Side-chain substitutions in a minibinder against a PadR family regulator

The site on this PadR family transcriptional regulator, from the Terrabacteria group, poses a problem of mixed chemistry. Its largely helical surface scatters hydrophobic side chains among many acidic and a few basic ones, so a binder must cover nonpolar patches while accommodating the charges beside them.

Target sequence: MIELLILYSLKKRERTLYSLRSDIFEKFGYFTKPSTGTIHPALKRLLKSNVITIRNDFSSGGKKSTYYGLALHWQKKFNDLFFTPLSENPTIFFKEIQSRIAVMSLLENDLKETFIKDILIRLESFMLDLQNALDDEYASYDKYQLALLKKNIADINSYKTFINELEAQ

Starting binder, a 77-residue minibinder: GLLEFVKEKIKGMDYLEAQKFAVEVYLYLKKAAEEAGKEKGDKKLMRRLIREAFKIYRELKEFIAELKKEREEEEEQ

In silico complex, binder last:
């Protein structure tokens, strides 16, 4: 969810659209590279919700610049967005949690703990699906399908370790 | 049933309490599922019951989100 990355970037300072995209690319480009066609509509949604502010200013040289910033009550809206229910689809789920982990420093500690528990519960649900698939006596998996199944099980275990380490910090 | 009972309890909680309570409900149901599966020696039963616990948990998360939205709309009046 790009709104979370936008709010995180604006926490440091007000930014133009260009500066905002640049900051997101610099910090989070290893997992997301949003276009201006993605960022601009998200800014409109955040403006409509009164989560961010907009002002116009003139640079030296007389060029008009539009700046976005956090509104006074941005924290409530950030929390609501952060806790939007996560997808049941594993591909979408793992994509969604990267943005959330990247910005979870903006959560209060009790909410960080809640988020970690939510992730661990979801990882358990995915593991149940994988274990059921592995134990299916009537499945005729070829060697590549079995390897993929085992890879996914290993990935869930690796994610559990990672998530637990976040709490220990 | 259980879902209706738990939702009614959640209505008396603030957002953080509700989130913690949903986790507690899940863990309670999971423990019961593990005990039932252990008693009968049936891993498929255990996994089915844990999946039902997860479905209840998901429903509670949706309900908490809806409740928070309704409360914020009332505050904005």
């Amino acid at each position: 969810m790009i709104e979370l990355l936008i709010l995180y970037s604006l926490k440091k300072r007000e930014r133009t659209l260009y500066s905002l995209r640049s900051d997101i690319f610099e910090k989070f480009g290893y997992f997301t590279k949003p276009s201006t066609g993605t960022i601009h509509p998200a800014l409109k949604r955040l403006l409509k919700s009164n989560v961010i502010t907009i002002r116009n200013d003139f640079s030296s040289g007389g060029k008009k610049s539009t700046y976005y910033g956090l509104a006074l009550h941005w924290q409530k809206k950030f929390n609501d967005l952060f806790f939007t229910p996560l997808s049941e689809n594993p591909t979408i789920f793992f994509k969604e949690i990267q943005s959330r982990i990247a910005v979870m420093s903006l959560l209060e500690n009790d909410l960080k703990e809640t988020f970690i528990k939510d992730i661990l519960i979801r990882l358990e649900s995915f593991m149940l699906d994988l274990q059921n698939a592995l134990d299916d006596e009537y499945a005729s998996y070829d060697k590549y399908q079995l390897a993929l199944l085992k890879k996914n099980i290993a990935d869930i275990n690796s994610y559990k370790t990672f998530i637990n380490e976040l709490e220990a910090q | 049933g259980l879902l209706e009972f738990v939702k009614e309890k959640i209505k008396g909680m603030d957002y953080l309490e509700a989130q913690k309570f949903a986790v507690e409900v899940y863990l309670y149901l999971k423990k019961a599922a593990e005990e039932a599966g252990k008693e009968k020696g049936d891993k498929k039963l255990m996994r089915r019951l844990i999946r039902e616990a997860f479905k209840i948990y998901r429903e509670l998360k949706e309900f908490i989100a809806e409740l928070k939205k309704e409360r914020e709309e009332e505050e904005e009046q």

All structures and binding outcomes here are computed, and none has been measured. Each mutant is built on and compared with the template, the best design up to that point.

1. Binder Tyr57, in helix 3, hydrogen-bonds to target Asp118 and rests against Ile121. Once Tyr57 to Phe is introduced, the predicted interaction persists essentially unaltered. Phe still contacts both residues, suggesting that the ring matters more than the hydroxyl. The template stays.

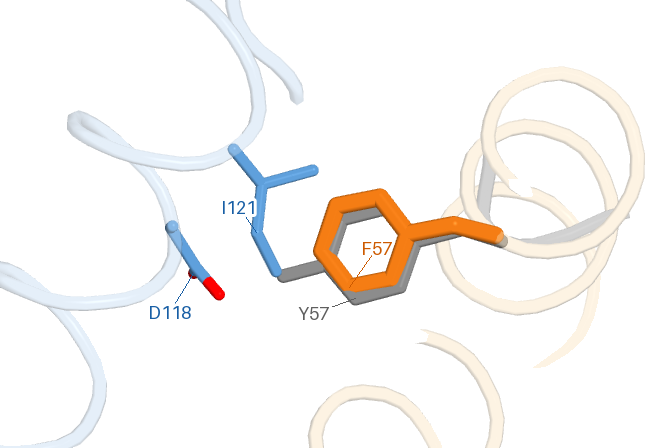
Tyr57 to Phe beside target Asp118 and Ile121, with the old side chain gray, the new one orange and target residues blue. In every panel, a dashed line is a polar contact in that particular model; the text follows the consensus of the predictions, so the two can differ.

2. Binder Val23, in helix 2, lies against target Lys117 and Ile121. For the Val23 to Leu mutant, predicted binding deteriorates. Leu keeps Lys117 but loses Ile121, perhaps because it branches farther from the backbone and fits the space less well.

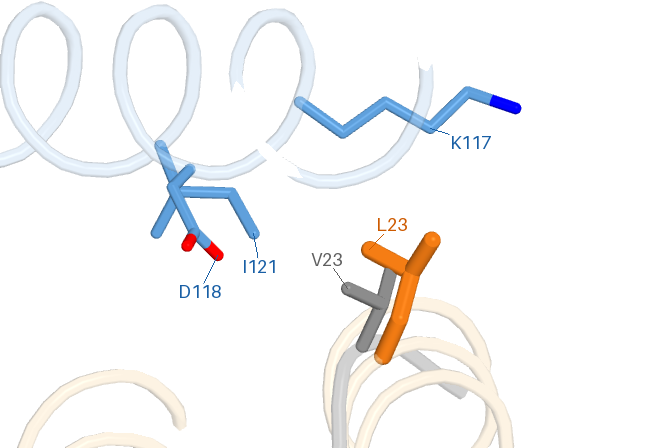
Val23 to Leu near target Lys117, Asp118 and Ile121.

3. Val23 to Ile is combined with Tyr26 to Ser; binder Tyr26 covers target Ile121 and hydrogen-bonds to Glu124. The pair renders the binder neither more nor less potent in the model. Ile23 keeps Val's contacts and adds target Thr114 and Asp118, while Ser26 only grazes Ile121. A gain may offset a loss, but neither is isolated.

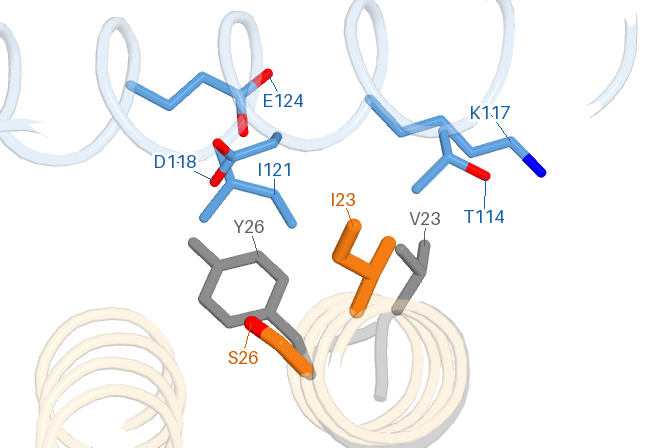
Val23 to Ile and Tyr26 to Ser with target Thr114, Lys117, Asp118, Ile121 and Glu124.

4. Binder Glu4, in helix 1, has no lasting contact with the target. The prediction for Glu4 to Asp is enhanced binding. Asp makes no steady contact either, and although binder Gln19 now reaches target Phe83, the contacts offer no direct explanation. This mutant becomes the template.

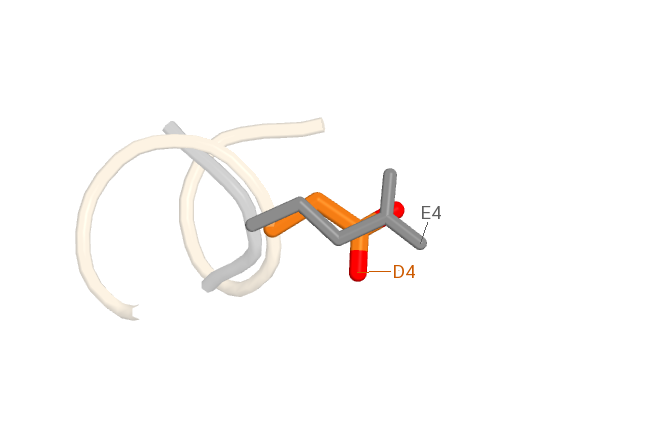
Glu4 to Asp, with no target residue close enough to draw.

5. Binder Tyr15, in helix 2, lies against target Asp80 and Phe83 and hydrogen-bonds to the Phe83 backbone. With Tyr15 to Arg introduced, the modelled interaction holds about level. Arg contacts both residues and forms a salt bridge to Asp80, while binder Lys68 loses its own. Its long side chain plausibly stands in for the ring.

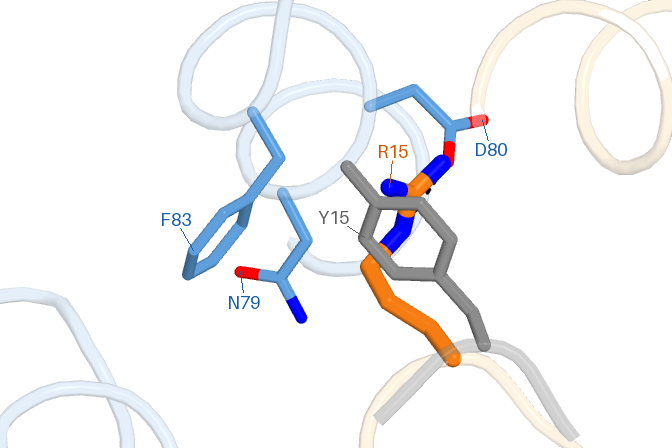
Tyr15 to Arg near target Asn79, Asp80 and Phe83, with the old binder laid onto the new pose.

6. The same binder Tyr15, over target Asp80 and Phe83, is substituted again. For Tyr15 to Asn, predicted binding deteriorates sharply. No reliable binding mode emerges, so new contacts cannot be assigned. Asn is probably too short to cover the surface that Tyr and Arg reach.

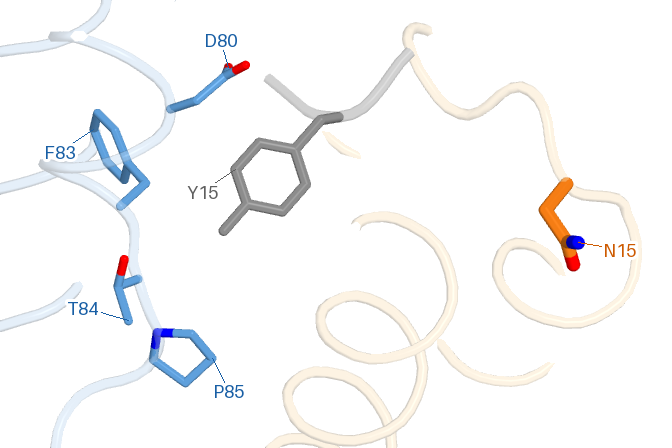
Tyr15 to Asn, laid onto the earlier pose beside target Asp80, Phe83, Thr84 and Pro85.

7. Binder Glu24, in helix 2, only brushes target Lys117. Glu24 to Arg is expected to render the binder less potent. Arg finds no stable partner. A positive charge near Lys117 may be unfavorable, but the contacts do not establish this.

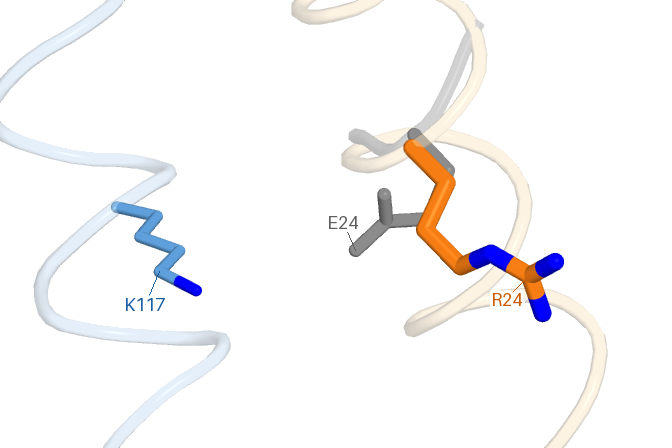
Glu24 to Arg near target Lys117.

8. Glu24 to Asn, near target Lys117, accompanies Lys68 to Gln, in helix 3, where binder Lys68 forms a salt bridge with target Asp80. The prediction is little effect on binding. Asn24 has no steady contact, and Gln68 touches Asp80 without the charge pairing. Neither original charge appears essential, at least in this combination.

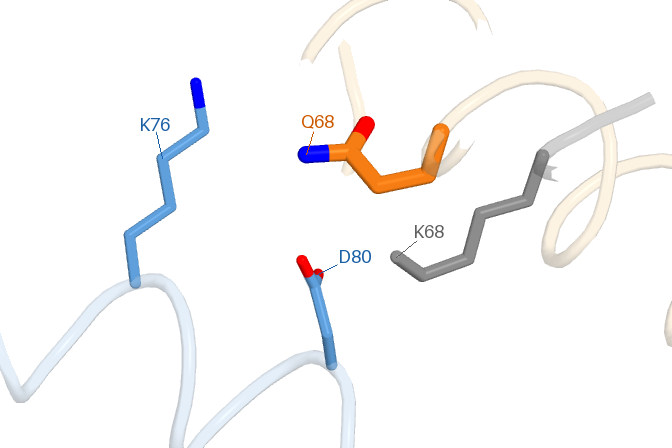
Lys68 to Gln beside target Lys76 and Asp80.

9. Binder Arg58, in helix 3, lies against target Glu88 and forms a salt bridge with it. Once Arg58 to Pro is introduced, the predicted interaction weakens greatly. The model cannot place the binder with confidence. Pro removes the positive charge and, lacking a backbone NH, probably distorts the helix as well.

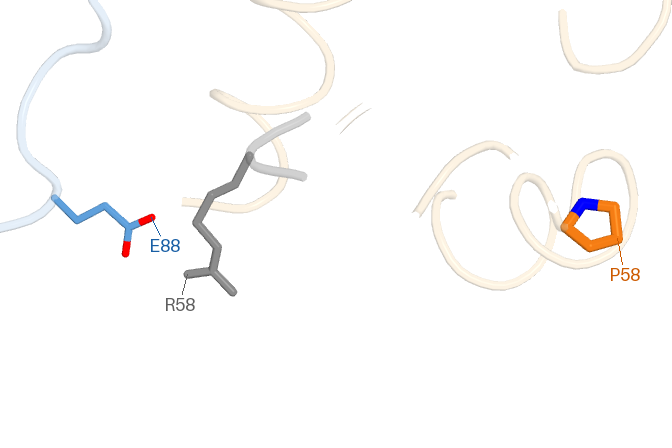
Arg58 to Pro, laid onto the earlier pose beside target Glu88.

10. Binder Arg47, in helix 3, contacts target Leu128 and forms a salt bridge with Asp135. For the Arg47 to Lys mutant, binding is predicted to improve. Lys keeps Leu128 but drops the bridge; elsewhere binder Leu27 gains target Lys117 and binder Ile50 leaves Leu128. The bridge seems dispensable, though these shifts do not clearly explain the gain. This mutant becomes the template.

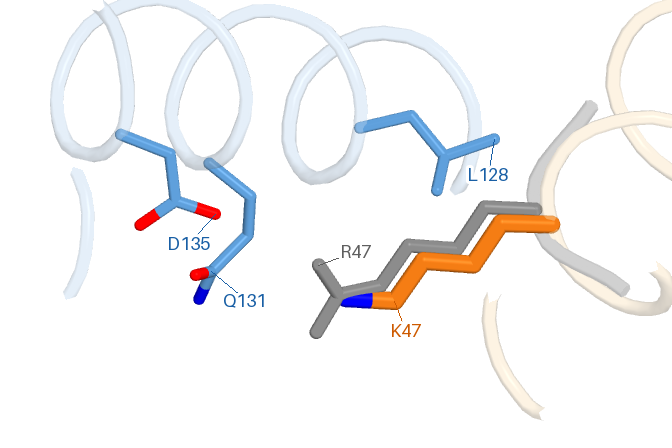
Arg47 to Lys with target Leu128, Gln131 and Asp135.

11. Binder Leu16, in helix 2, nestles against target Asn79, Phe83 and Leu111. Leu16 to Glu renders the binder far less potent in the prediction. No dependable arrangement of the complex is found. The likely cost is burying a carboxylate in a hydrophobic patch flanked by acidic residues.

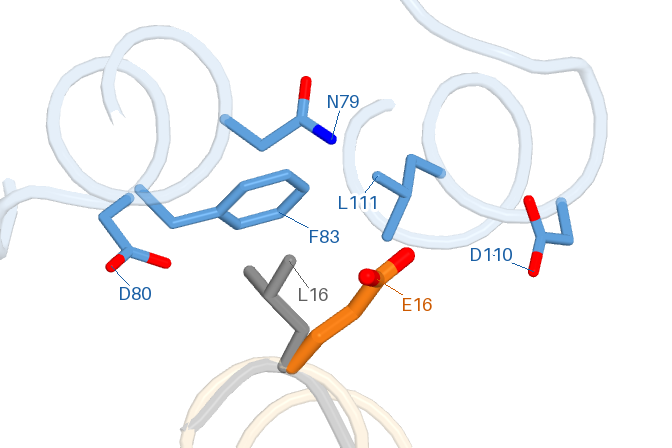
Leu16 to Glu, laid onto the earlier pose among target Asn79, Asp80, Phe83, Asp110 and Leu111.

12. Leu27 to Asp is paired with Lys47 to Trp; these binder residues touch target Lys117 and Leu128, respectively. The computed result is essentially unchanged binding. Asp27 forms a salt bridge with Lys117, and Trp47 rests on Leu128. Each suits its partner chemically, yet together they bring no advantage, and the template stays.

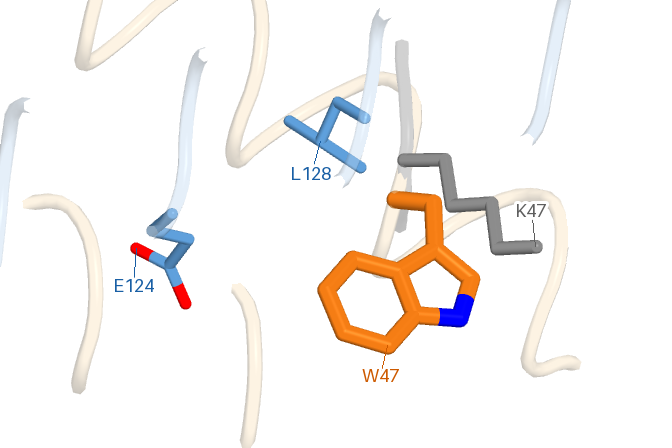
Lys47 to Trp beside target Glu124 and Leu128.

13. Binder Leu16 occupies the patch formed by target Asn79, Phe83 and Leu111. Once Leu16 to Phe is introduced, the modelled interaction weakens. Phe keeps those contacts and adds Asp80, but binder Tyr15 loses Asp80. The ring may crowd its neighbor, suggesting that size matters here as well as hydrophobicity.

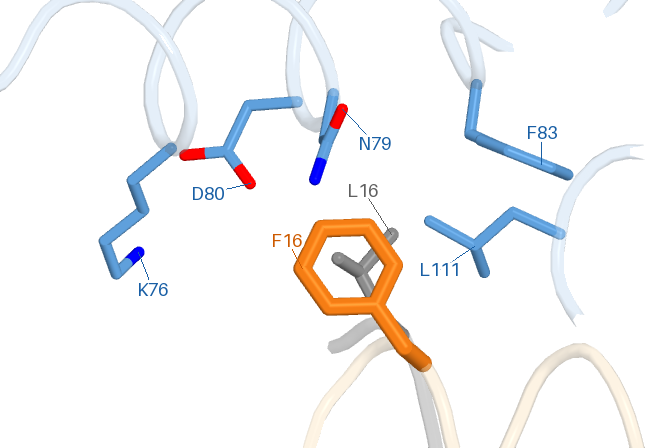
Leu16 to Phe among target Lys76, Asn79, Asp80, Phe83 and Leu111.

14. Binder Tyr26, in helix 2, spans target Ile121 and Glu124. For Tyr26 to His, predicted binding deteriorates. His retains Ile121 but loses the hydrogen bond to Glu124. That loss may contribute, although Ser also lacks the bond and is tolerated alongside Ile23, which perhaps compensates.

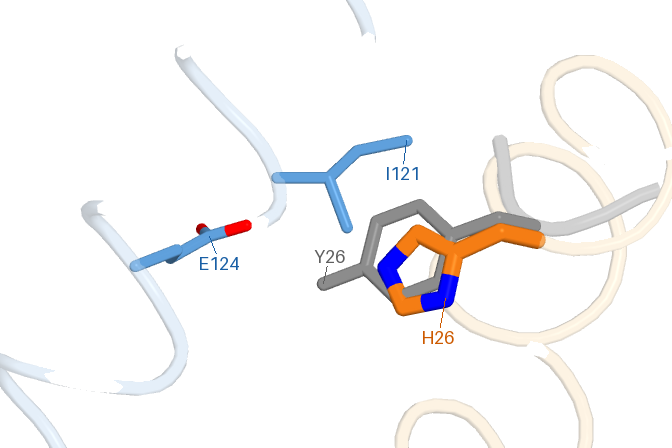
Tyr26 to His with target Ile121 and Glu124.

15. Binder Ala65, in helix 3, makes marginal contact with Pro85 in a target loop. Ala65 to Ser is predicted to leave the binder less potent. Ser meets Pro85 more fully, while binder Lys20 loses target Asp110 and binder Lys68 loses its salt bridge. A hydroxyl may suit the nonpolar proline ring poorly, and Ser also favors helices less than Ala.

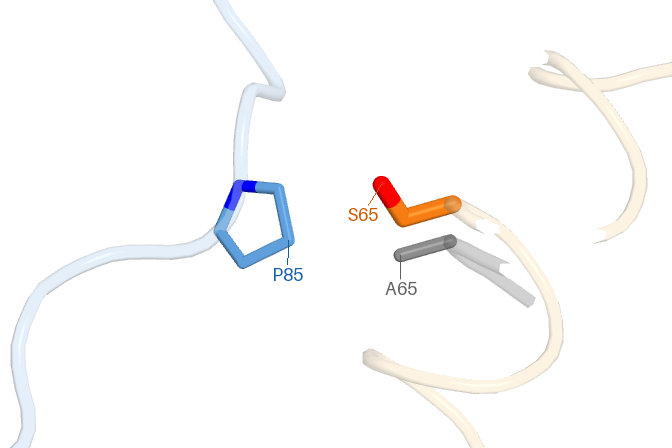
Ala65 to Ser beside target Pro85.

16. Binder Arg58 lies against target Glu88 in the current template. The prediction for Arg58 to Glu is greatly reduced binding. Glu forms a salt bridge with target Arg122 but sits close to Glu88, and binder Lys20, Leu27 and Lys68 lose interactions. Repulsion from Glu88 probably outweighs the new bridge.

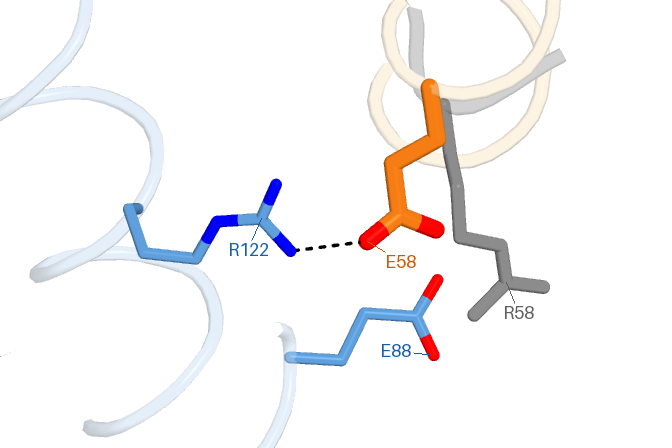
Arg58 to Glu with target Glu88 and Arg122.

17. Tyr15 to Phe is combined with Ala65 to Phe; binder Tyr15 contacts target Asp80 and Phe83, and Ala65 skims Pro85. With both introduced, the predicted interaction stays about the same. Phe15 keeps its neighbors but loses the backbone hydrogen bond, while Phe65 covers target Thr84 and Pro85. The effects may cancel, or both may be small.

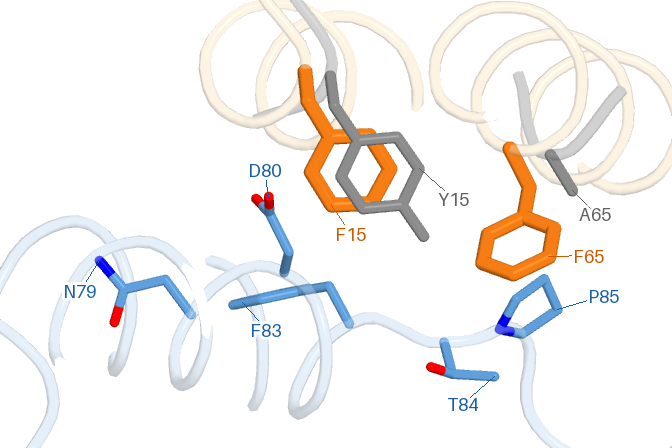
Tyr15 to Phe and Ala65 to Phe with target Asn79, Asp80, Phe83, Thr84 and Pro85.

18. Gln19 to Asn, in helix 2, is combined with Ala65 to Phe; binder Gln19 touches target Phe83, and Ala65 skims Pro85. For this mutant, predicted binding improves. Asn19 keeps Phe83 and Phe65 covers Thr84 and Pro85, although binder Lys68 loses its salt bridge. Fuller coverage of the loop may help, but neither substitution is tested alone. Both enter the template.

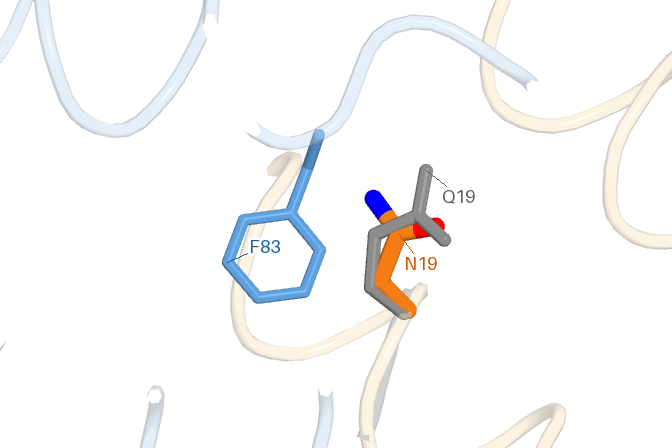
Gln19 to Asn beside target Phe83.

The best design carries Glu4 to Asp, Gln19 to Asn, Arg47 to Lys and Ala65 to Phe. Its interface is modelled with confidence, and it is predicted to bind far better than the starting design.

Final binder: GLLDFVKEKIKGMDYLEANKFAVEVYLYLKKAAEEAGKEKGDKKLMKRLIREAFKIYRELKEFIFELKKEREEEEEQ

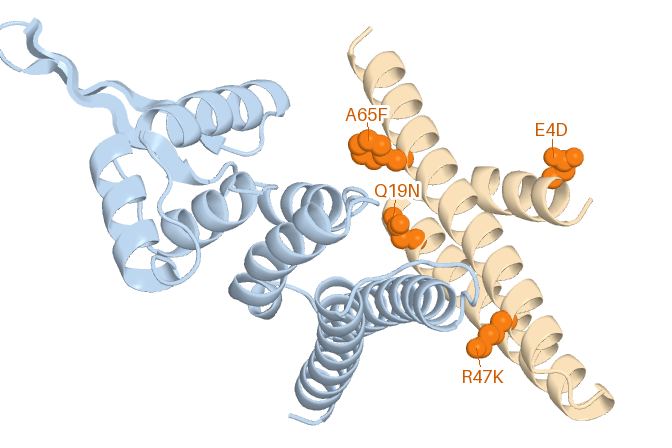
The final complex, with the target pale blue, the binder pale orange and side chains that differ from the start as orange spheres.

Against this target, the predictions favor binder helices 2 and 3 covering the nonpolar patches with closely fitted side chains. Around target Phe83, they favor a long or aromatic residue at binder position 15 and Leu at 16, with Asn19 and Phe65 favored as a pair. Around target Ile121, they favor a β-branched residue at 23, Tyr at 26 when 23 is Val, and an aromatic ring at 57. Position 58 favors Arg opposite target Glu88, and position 47 favors Lys over Arg against target Leu128. Binder Phe54 and the salt bridges from Lys20, Lys30, Arg51 and Lys61 to target carboxylates also line the final interface, but are untested.

The predictions weigh most heavily against Asn at 15, Glu at 16, and Pro or Glu at 58. They also disfavor Phe at 16, Leu at 23, Arg at 24, His at 26 and Ser at 65. An added salt bridge does not by itself improve predicted binding, particularly where it brings a like charge close to the target's acidic surface.